Q: The target is a NERD (nuclease-related domain) protein from Actinomycetes, and the binder is a 64-residue minibinder built around two helices. What are the sequences?
Target: MTEGVAPLVALIGFKRSKWAWMGGHRVLTVRDGRVRVLGRKGVDLDVPVREMTARLTRARAIEVRAPEQSAIIFGVLELGNLHTELRQILVAESEGAELIGPAPTGFLGVYSPKAVTGQAQVGRAITEALHARGVGQG
Starting binder: DRLRRELERYKRQFERNARLLERFRQTLPRDSPRYAFLMQLLVQLLQEAAQKIRELEAEIAREA

In silico complex, binder last:
């Protein structure tokens, strides 16, 4: 029996705490019951979905918590100068997955330049997609 | 030989991405934003790899 929900892939901004400087872009994946945050040089987070919670804040960031780990993730609106390694990860992980990304793909796959402008819209979509895959409510 | 290993790495990367591009062309709706986004990324990756391959082949030829 397979789950009825496709793997998730999203381009995100990543911080280890609310006080930290943003460490740049990452690729978030949810696949095989695990949430991973993939960076250029390695994996920044790798946690079972059942051990993680995620909550969209009033600041429109996503607070994620796991045993002995926490982080803040953000939706990304523009592709910008995305490093080649991250582009490779994105395309490789996206086969067969739900992709939540910046323009031109738009929010939740809905393309509209005006509708894609808010980090909160992308952040809400990612939060909902995490919850749909078993990540707890924060 | 380091140059030849690096060349082979880029060739394999190019071939893998070319196959992925063809699979997305066959499986994704052409009018979807997802198609446009993924195809843009793949074209960029293929162009970058092709340029690197040309540079490495020229360097290897100068050493022959």
């Amino acid at each position: 029996m397979t789950e009825g929900v496709a793997p998730l892939v999203a381009l995100i901004g990543f911080k280890r705490s609310k006080w930290a400087w943003m460490g740049g872009h990452r690729v978030l994946t949810v696949r095989d019951g695990r949430v991973r945050v993939l960076g250029r040089k390695g994996v920044d987070l790798d946690v079972p979905v059942r051990e993680m919670t995620a909550r969209l804040t009033r600041a429109r960031a996503i607070e994620v918590r796991a045993p002995e780990q926490s982080a803040i993730i953000f939706g990304v609106l523009e592709l910008g100068n995305l490093h080649t390694e991250l582009r490779q990860i994105l395309v490789a992980e996206s086969e067969g997955a739900e992709l939540i990304g910046p323009a031109p793909t738009g929010f939740l796959g809905v393309y509209s330049p005006k509708a894609v402008t808010g980090q909160a819209q992308v952040g809400r979509a990612i939060t909902e997609a995490l919850h749909a895959r078993g990540v707890g409510q924060g | 030989d380091r140059l030849r290993r690096e060349l082979e790495r880029y060739k394999r990367q190019f071939e893998r991405n070319a196959r992925l591009l063809e699979r997305f062309r066959q499986t994704l709706p052409r009018d979807s934003p997802r198609y446009a986004f993924l195809m843009q990324l793949l074209v960029q990756l293929l162009q970058e790899a092709a340029q690197k391959i040309r540079e490495l082949e020229a360097e290897i030829a100068r050493e022959a």

A: Every structure here is computed, and so is every verdict on whether a change raises, lowers or preserves binding; nothing is measured.

Q: What does the site look like?

A: The target offers a helix carrying Thr84, Arg87, Gln88, Leu90, Val91 and Ser94, then a loop with Glu95 and Ala97, a strand starting at Leu99, and nearby loops that add Leu79 and Pro102. It is a greasy surface with charged residues at its edges. In the starting model, the binder's helix 2 lays Phe37, Leu38, Leu41, Leu42 and Leu45 over the greasy part, while its Glu48 pairs with the target's Arg87. Helix 1 adds Asn17, Leu20, Arg23 and Phe24, with Arg23 pairing with the target's Glu95.

Q: Take helix 2 first. What does Leu45 to Val do?

A: It is a far poorer predicted binder, so the starting design remains the parent. Leu45 packs on the target's Arg87, Gln88 and Val91; with Val45 the model finds no reliable placement for the binder. Valine is smaller, and probably fills this spot less well.

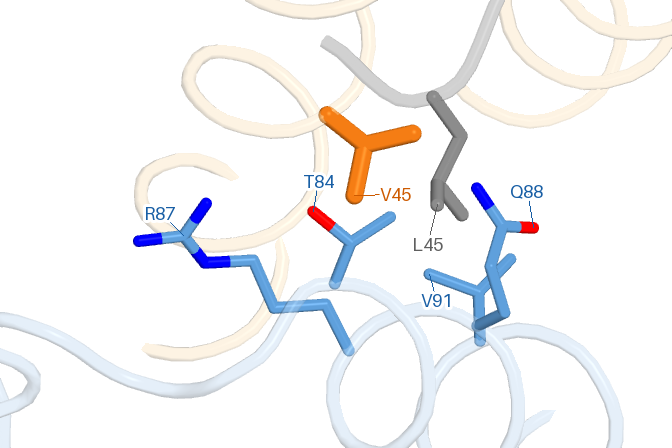
Close-up of Leu45 to Val, with the old side chain gray, the new one orange and the target's Thr84, Arg87, Gln88 and Val91 blue. Here and below, any dashes link polar atoms that lie close in one sampled model; only those that persist from model to model count as bonds in the text.

Q: And a triple mutant, all in helix 2: Arg34 to Met, Leu41 to Ala and Leu45 to Tyr?

A: The calculation strongly disfavors it, and the parent stands. Arg34 hydrogen-bonds through its side chain to the backbone of the target's Ser94 and Ala97 and packs on Leu99. Leu41 covers Arg87, Leu90 and Val91, next to Leu45's patch. None of these contacts can be read in the mutant, which has no dependable pose. Methionine cannot replace arginine's charge or hydrogen bonds, which may contribute, but the three edits cannot be separated.

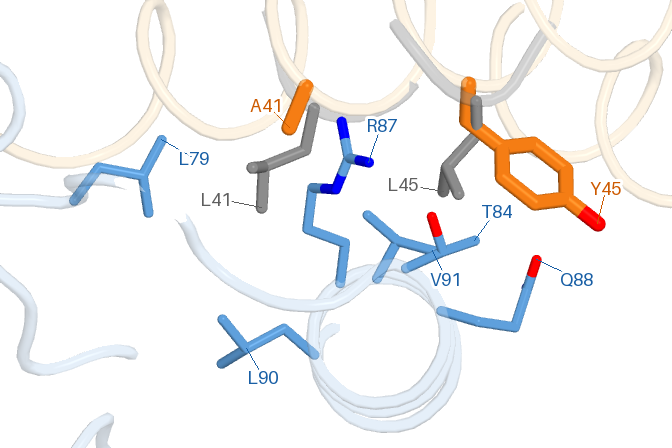
Close-up of Leu45 to Tyr and Leu41 to Ala, laid onto the earlier design's pose, with the target's Leu79, Thr84, Arg87, Gln88, Leu90 and Val91.

Q: What about Leu42 to Asn with Glu48 to Asp, further along the same helix?

A: This mutant is predicted to destabilize the complex severely, and neither edit is kept. In the parent, Leu42 packs on the target's Val91, while Glu48 hydrogen-bonds to Thr84 and forms a salt bridge with Arg87. The mutant's binding mode is unresolved. Aspartate keeps the charge on a shorter side chain, and asparagine sets a polar group against a greasy valine; either could hurt, and the pair does not say which does.

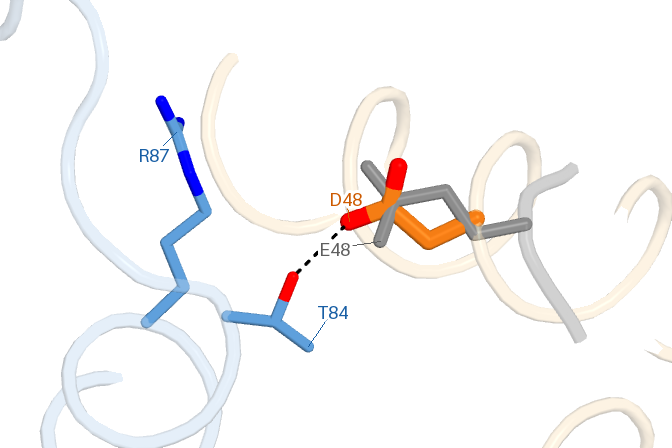
Close-up of Glu48 to Asp, with the target's Thr84 and Arg87.

Q: Next, Arg34 to Lys on its own?

A: This is a better predicted binder, and Lys34 joins the parent. The lysine side chain still hydrogen-bonds to the backbone of the target's Ala97 and packs on Leu99, but the bond to Ser94's backbone is gone. The positive charge survives; the contacts, one fewer than before, don't explain the gain.

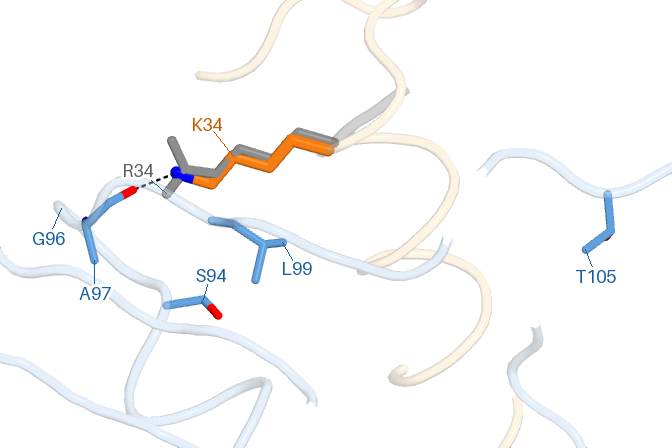
Close-up of Arg34 to Lys, with the target's Ser94, Gly96, Ala97, Leu99 and Thr105.

Q: Now Asn17 to Asp in helix 1, with Lys34 to Arg and Glu48 to Arg in helix 2?

A: The modelled interface deteriorates badly, to the point that no pose can be trusted, and the parent keeps Lys34. Asn17 had a hydrogen bond to the target's Gln88, Lys34 its bond to Ala97's backbone, and Glu48 its links to Thr84 and Arg87. Arginine at 48 would set like charges against Arg87, a plausible source of trouble, though the other two edits may share it.

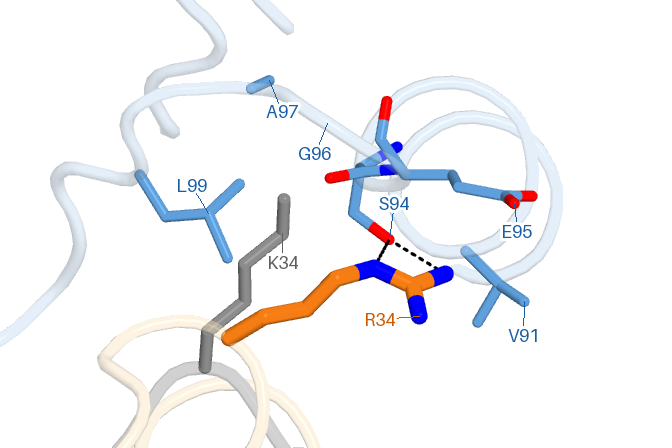
Close-up of Lys34 to Arg, with the target's Val91, Ser94, Glu95, Gly96, Ala97 and Leu99.

Q: Asn17 to Gln, Leu38 to Glu and Glu48 to Gln?

A: Much poorer by prediction, so the parent is unchanged. Leu38, in the middle of helix 2, packs on the target's Val91, Ser94 and Leu99. The mutant yields no convincing arrangement, so the fate of that packing, of Asn17's bond to Gln88 and of Glu48's salt bridge is unknown. A charged glutamate in a mostly greasy spot is a likely problem, but it is not tested alone here.

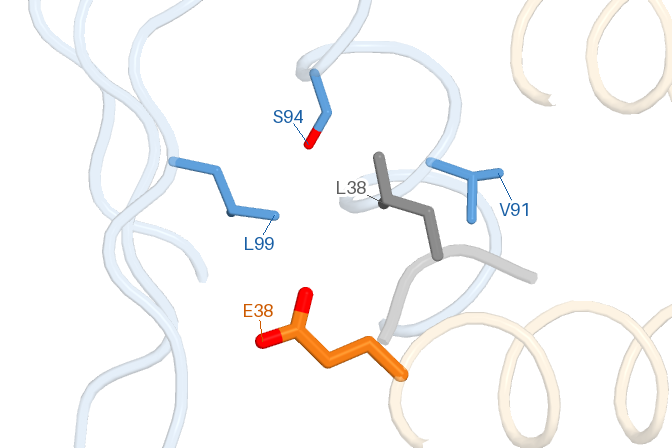
Close-up of Leu38 to Glu, laid onto the earlier design's pose, with the target's Val91, Ser94 and Leu99.

Q: Phe24 to Leu in helix 1, with Leu38 to Ile and Glu48 to Gln in helix 2?

A: Again the complex is predicted to be strongly destabilized, and the parent carries on. Phe24 packs on the target's Ser94 and Glu95, Leu38 on Val91, Ser94 and Leu99, and Glu48 holds Thr84 and Arg87. The model cannot place the mutant well enough to show what replaces them. Glutamine lacks the charge to pair with Arg87, which may matter, but the blame can't be divided.

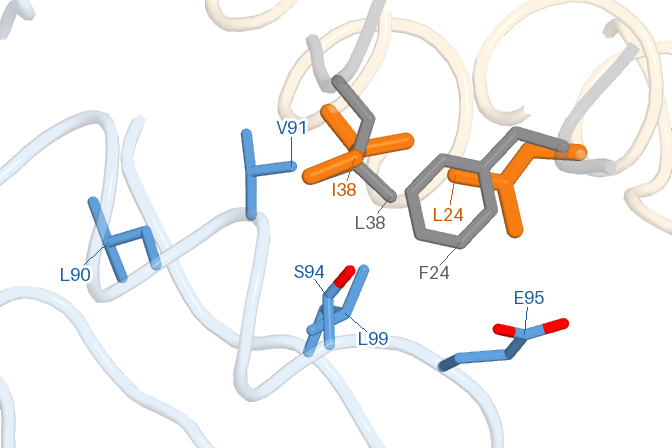
Close-up of Leu38 to Ile and Phe24 to Leu, with the target's Leu90, Val91, Ser94, Glu95 and Leu99.

Q: Phe24 to Met, Leu45 to Ile and Glu48 to Met?

A: The calculation disfavors this mutant by a wide margin; all three residues stay as they are in the parent. At stake are Phe24's packing on the target's Ser94 and Glu95, Leu45's on Arg87, Gln88 and Val91, and Glu48's bonds to Thr84 and Arg87. No firm pose emerges. Methionine at 48 also gives up the charge facing Arg87, one possible cause among three edits.

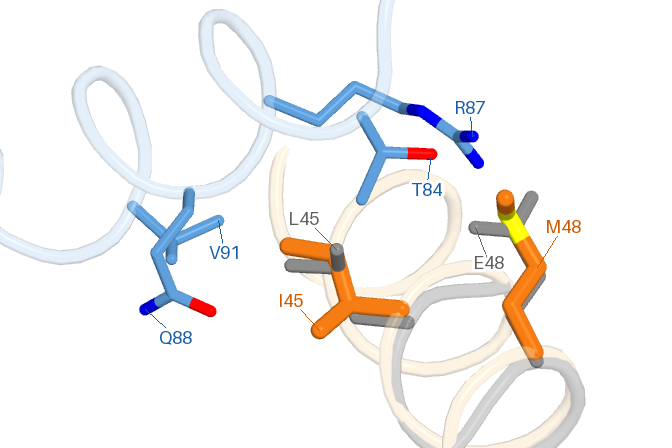
Close-up of Leu45 to Ile and Glu48 to Met, laid onto the earlier design's pose, with the target's Thr84, Arg87, Gln88 and Val91.

Q: A single edit in helix 1: Leu20 to Ile?

A: It is a poorer predicted binder, though not drastically so, and Leu20 stays. Leucine packs on the target's Val91 and Glu95; isoleucine makes only slight contact with Val91 and none with Glu95. The two side chains are equally greasy, so the difference probably lies in shape.

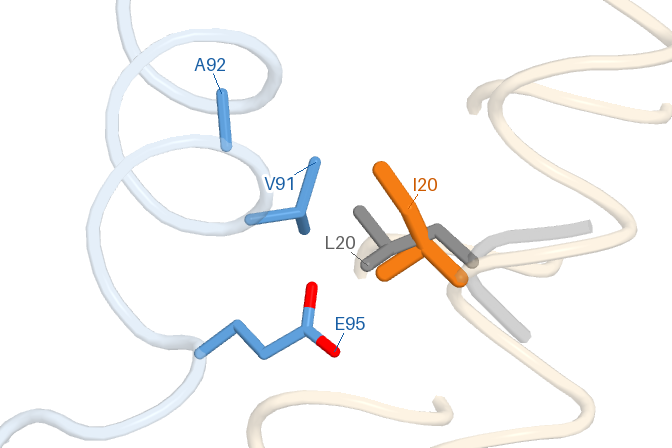
Close-up of Leu20 to Ile, with the target's Val91, Ala92 and Glu95.

Q: Leu20 to Ala and Arg23 to Ile in helix 1, plus Leu45 to Met in helix 2?

A: Predicted binding falls sharply, and the parent is retained. Leu20 and Arg23 both touch the target's Glu95, Arg23 through a salt bridge, while Leu45 covers Arg87, Gln88 and Val91. The mutant has no trustworthy pose. Isoleucine cannot pair with Glu95's charge, which may be part of the loss, alongside alanine's smaller size.

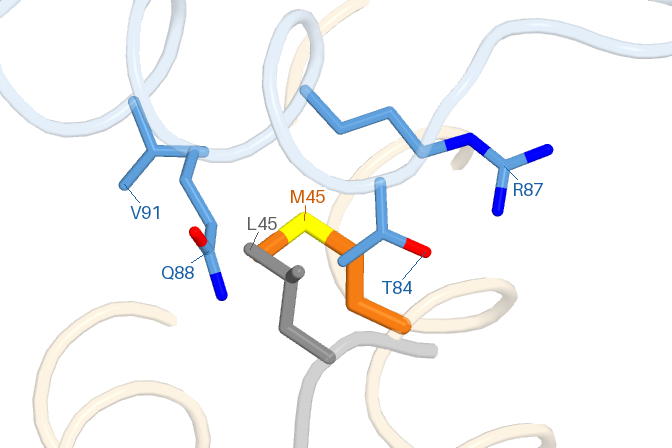
Close-up of Leu45 to Met, with the target's Thr84, Arg87, Gln88 and Val91.

Q: Arg23 to Glu together with Leu38 to Glu?

A: Far worse in the prediction, leaving the parent as it was. Arg23 pairs with the target's Glu95, and Leu38 packs on Val91, Ser94 and Leu99; with both changed, the binder is not placed with confidence. Glutamate at 23 would face another negative charge, and glutamate at 38 would face greasy residues, so both edits look unfavorable, but neither is isolated.

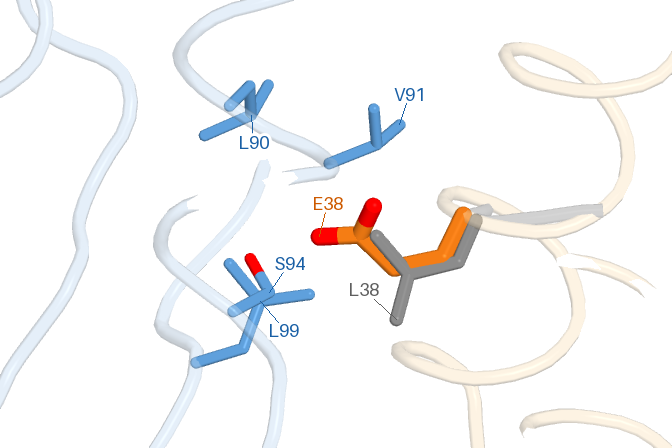
Close-up of Leu38 to Glu, laid onto the earlier design's pose, with the target's Leu90, Val91, Ser94 and Leu99.

Q: Leu45 to Gly, alone?

A: The complex is predicted to be much less stable, so Leu45 remains. Gly45 makes only faint contact with the target's Arg87, losing Gln88 and Val91. The damage reaches helix 1: Asn17 loses its hydrogen bond to Gln88, Leu20 its packing on Val91, and Phe24 its packing on Glu95. Glycine has no side chain to fill the space, which likely loosens the whole fit.

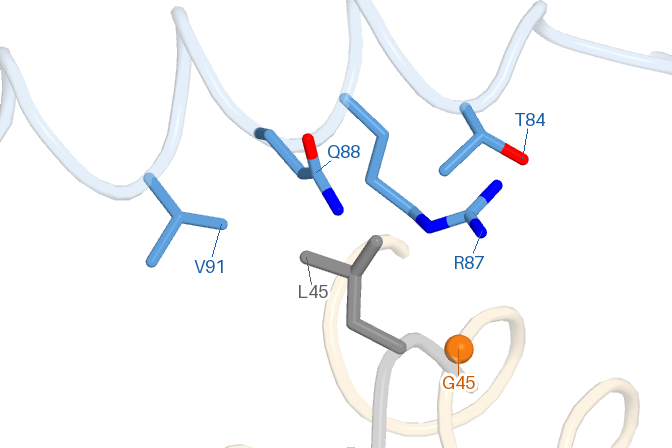
Close-up of Leu45 to Gly, with the target's Thr84, Arg87, Gln88 and Val91.

Q: Leu20 to Arg in helix 1 with Phe37 to Met in helix 2?

A: The modelled interface improves, and both edits enter the parent. Arg20 packs on the target's Val91 and Ala92, where Leu20 had Val91 and Glu95. Phe37 packed on Leu79, Leu90, Leu99 and Pro102; Met37 keeps all but Leu90 and adds Gly101. Nearby, the binder's Gln40 now packs on Leu79 and its Gln44 on Arg87. Methionine's flexibility may help it settle among these residues, but the edits' shares are unknown.

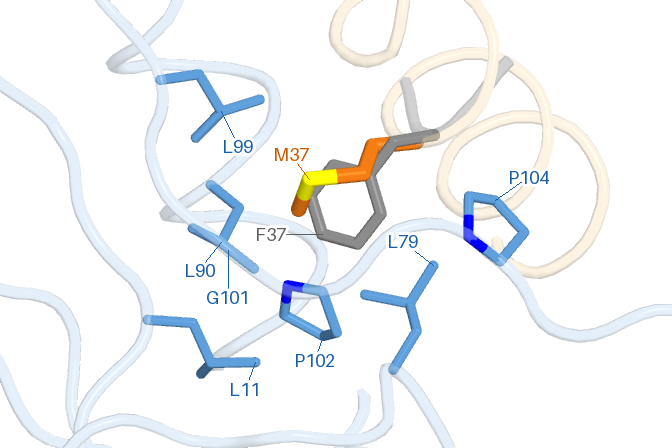
Close-up of Phe37 to Met, with the target's Leu11, Leu79, Leu90, Leu99, Gly101, Pro102 and Pro104.

Q: On that new parent, Leu42 to Ile and Leu45 to Tyr?

A: A far poorer predicted binder; both leucines stay. Leu42 packs on the target's Val91, and Leu45 on Val91, Arg87 and Gln88. The mutant's pose is too uncertain to show what changes. Tyrosine is much bulkier than leucine and may not fit, though the isoleucine could also contribute.

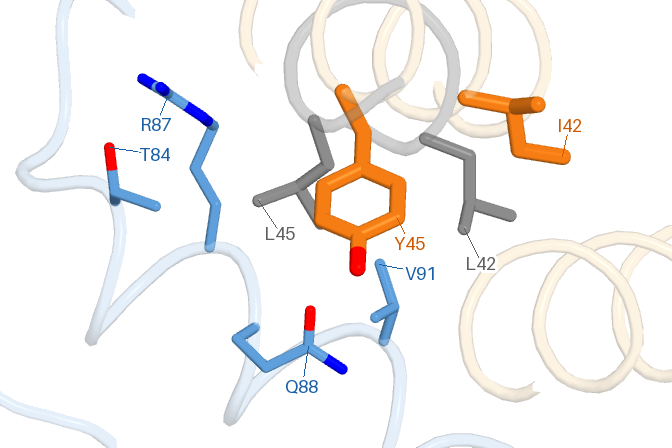
Close-up of Leu45 to Tyr and Leu42 to Ile, laid onto the earlier design's pose, with the target's Thr84, Arg87, Gln88 and Val91.

Q: Three in helix 2: Lys34 to Gln, Gln40 to Arg and Leu45 to Met?

A: The calculation comes down heavily against it, and the parent holds. Here the contacts are visible. Lys34 bonds to the backbone of the target's Ser94 and Ala97; Gln34 bonds to Leu99's backbone instead, still packing on Leu99. Gln40 packs on Leu79 and Pro104, but Arg40 only grazes Leu79. Met45 keeps all of Leu45's contacts. Elsewhere, Gln44 loses Arg87 and Glu48 loses Thr84. Losing the lysine's charge may matter, but the edits are not separable.

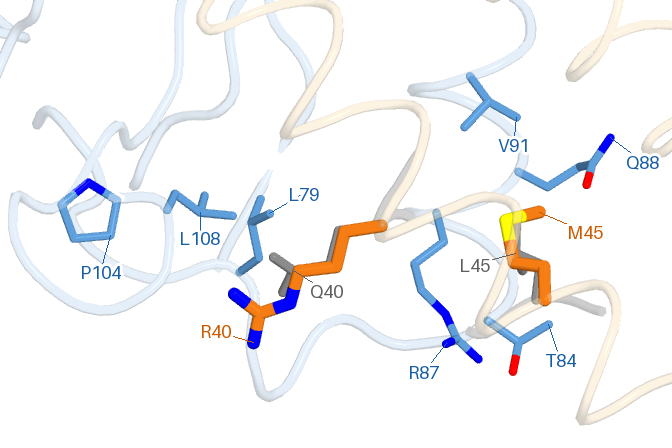
Close-up of Leu45 to Met and Gln40 to Arg, with the target's Leu79, Thr84, Arg87, Gln88, Val91, Pro104 and Leu108.

Q: Arg20 to Glu, Lys34 to Gly and Leu45 to Asn?

A: Strong predicted destabilization, and none of the three is adopted. Arg20 packs on the target's Val91 and Ala92, Lys34 bonds to the backbone of Ser94 and Ala97, and Leu45 covers Arg87, Gln88 and Val91. No reliable pose shows what remains. Glycine removes Lys34's side chain altogether and asparagine is more polar than leucine, so several losses may add up.

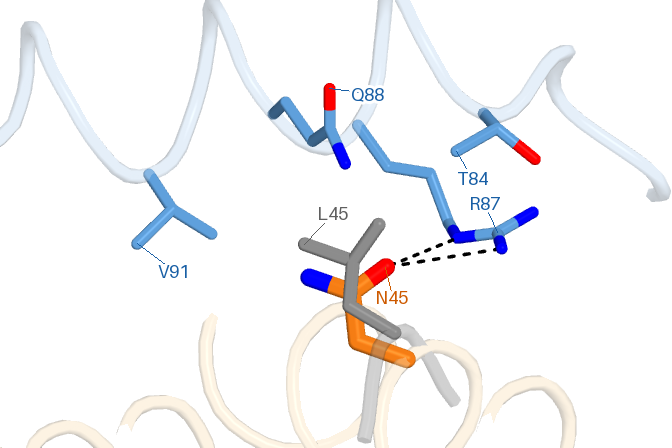
Close-up of Leu45 to Asn, with the target's Thr84, Arg87, Gln88 and Val91.

Q: Arg23 to Gln with Leu45 to Met?

A: Much poorer again by prediction, so Arg23 and Leu45 persist. Arg23's salt bridge with the target's Glu95 disappears, and Gln23 makes no lasting contact. Met45 keeps Leu45's contacts and adds Thr84. Yet helix 1 slackens: Asn17 loses Gln88, Arg20 loses Ala92 and Phe24 loses Glu95. The missing charge at 23 is the likelier cause, though methionine can't be cleared.

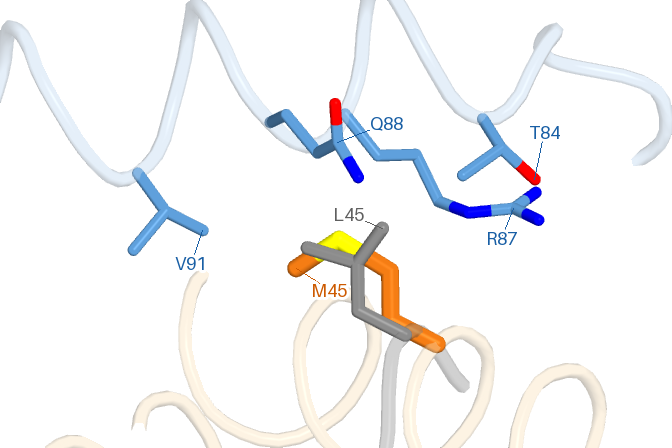
Close-up of Leu45 to Met, with the target's Thr84, Arg87, Gln88 and Val91.

Q: Phe24 to Trp with Met37 to Ile?

A: The prediction is worse, though less severely, and the parent keeps Phe24 and Met37. Trp24 holds the target's Ser94 and Glu95 and adds Val91, and Arg20 gains a salt bridge with Glu95. Against that, Ile37 trades Gly101 and Pro102 for Pro104, Arg20 leaves Ala92, and the binder's Ala36 leaves Pro104. With gains and losses mixed, the contacts do not settle the reason.

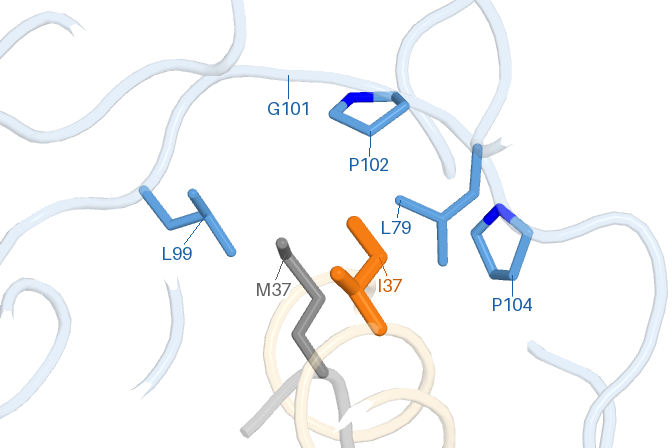
Close-up of Met37 to Ile, with the target's Leu79, Leu99, Gly101, Pro102 and Pro104.

Q: Arg16 to Ile and Phe24 to Tyr in helix 1, with Gln44 to Glu in helix 2?

A: This mutant is favored by the calculation, and all three edits are kept. Tyr24 still packs on the target's Ser94 and Glu95, and its side chain now hydrogen-bonds to the backbone of Val91 and Glu95. Glu44 keeps Gln44's packing on Arg87 and adds a salt bridge, as opposite charges allow. Residue 16 has no steady target contact before or after. The new bonds plausibly help, but the credit can't be split.

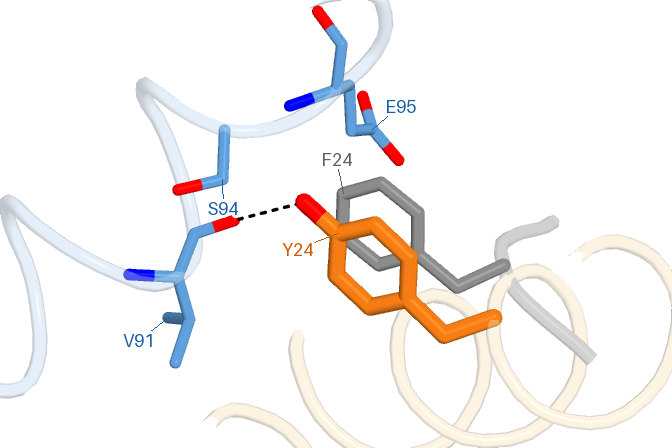
Close-up of Phe24 to Tyr, with the target's Val91, Ser94 and Glu95.

Q: Which design ends up best overall?

A: That last mutant, predicted to bind far better than the starting design. It carries Arg16 to Ile, Leu20 to Arg, Phe24 to Tyr, Arg34 to Lys, Phe37 to Met and Gln44 to Glu.
Final binder: DRLRRELERYKRQFEINARRLERYRQTLPRDSPKYAMLMQLLVELLQEAAQKIRELEAEIAREA

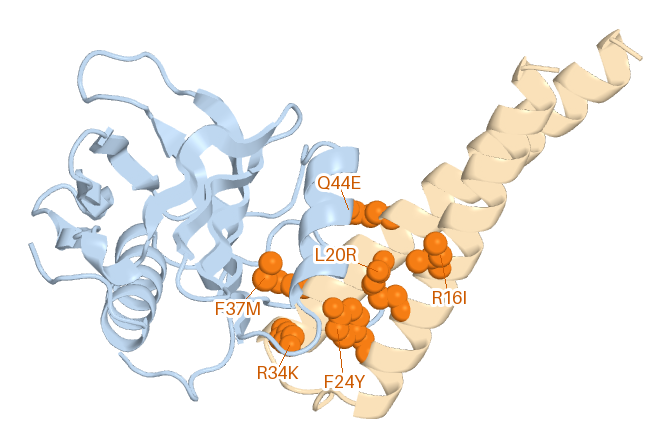
The whole final complex, target pale blue and binder pale orange, with the side chains that differ from the start as orange spheres.

Q: So what does this target want from a binder?

A: The predictions favor a greasy stripe on helix 2 with charged residues around it. Position 45 is the clearest case: leucine suits the patch of Arg87, Gln88 and Val91, and valine or glycine alone is much worse. Methionine there keeps the contacts but appears only in failing combinations, so it remains doubtful. Leucines at 38, 41 and 42 cover Val91 and its neighbors; every mutant that changes them does badly, but always with other edits.

At 34, lysine is preferred to arginine in a direct comparison, and its side chain reaches the backbone of Ser94 and Ala97. At 37, methionine comes in with a gain, and isoleucine with a loss, each alongside another edit.

Charge should complement the target. Glutamates at 44 and 48 face Arg87, and arginine at 23 faces Glu95. Replacing Glu48 or Arg23 always accompanies a large predicted loss, though never in isolation. Asn17, bonded to Gln88, is best left alone on similarly shared evidence.

On helix 1, position 24 favors an aromatic that can also hydrogen-bond, tyrosine, with the caveat that it arrives in company. At 20, isoleucine alone is worse than leucine, while arginine appears in an improved pair. The things to avoid are a shrunken side chain at 45, and, more tentatively, negative charge at 38 or 23 and positive charge at 48.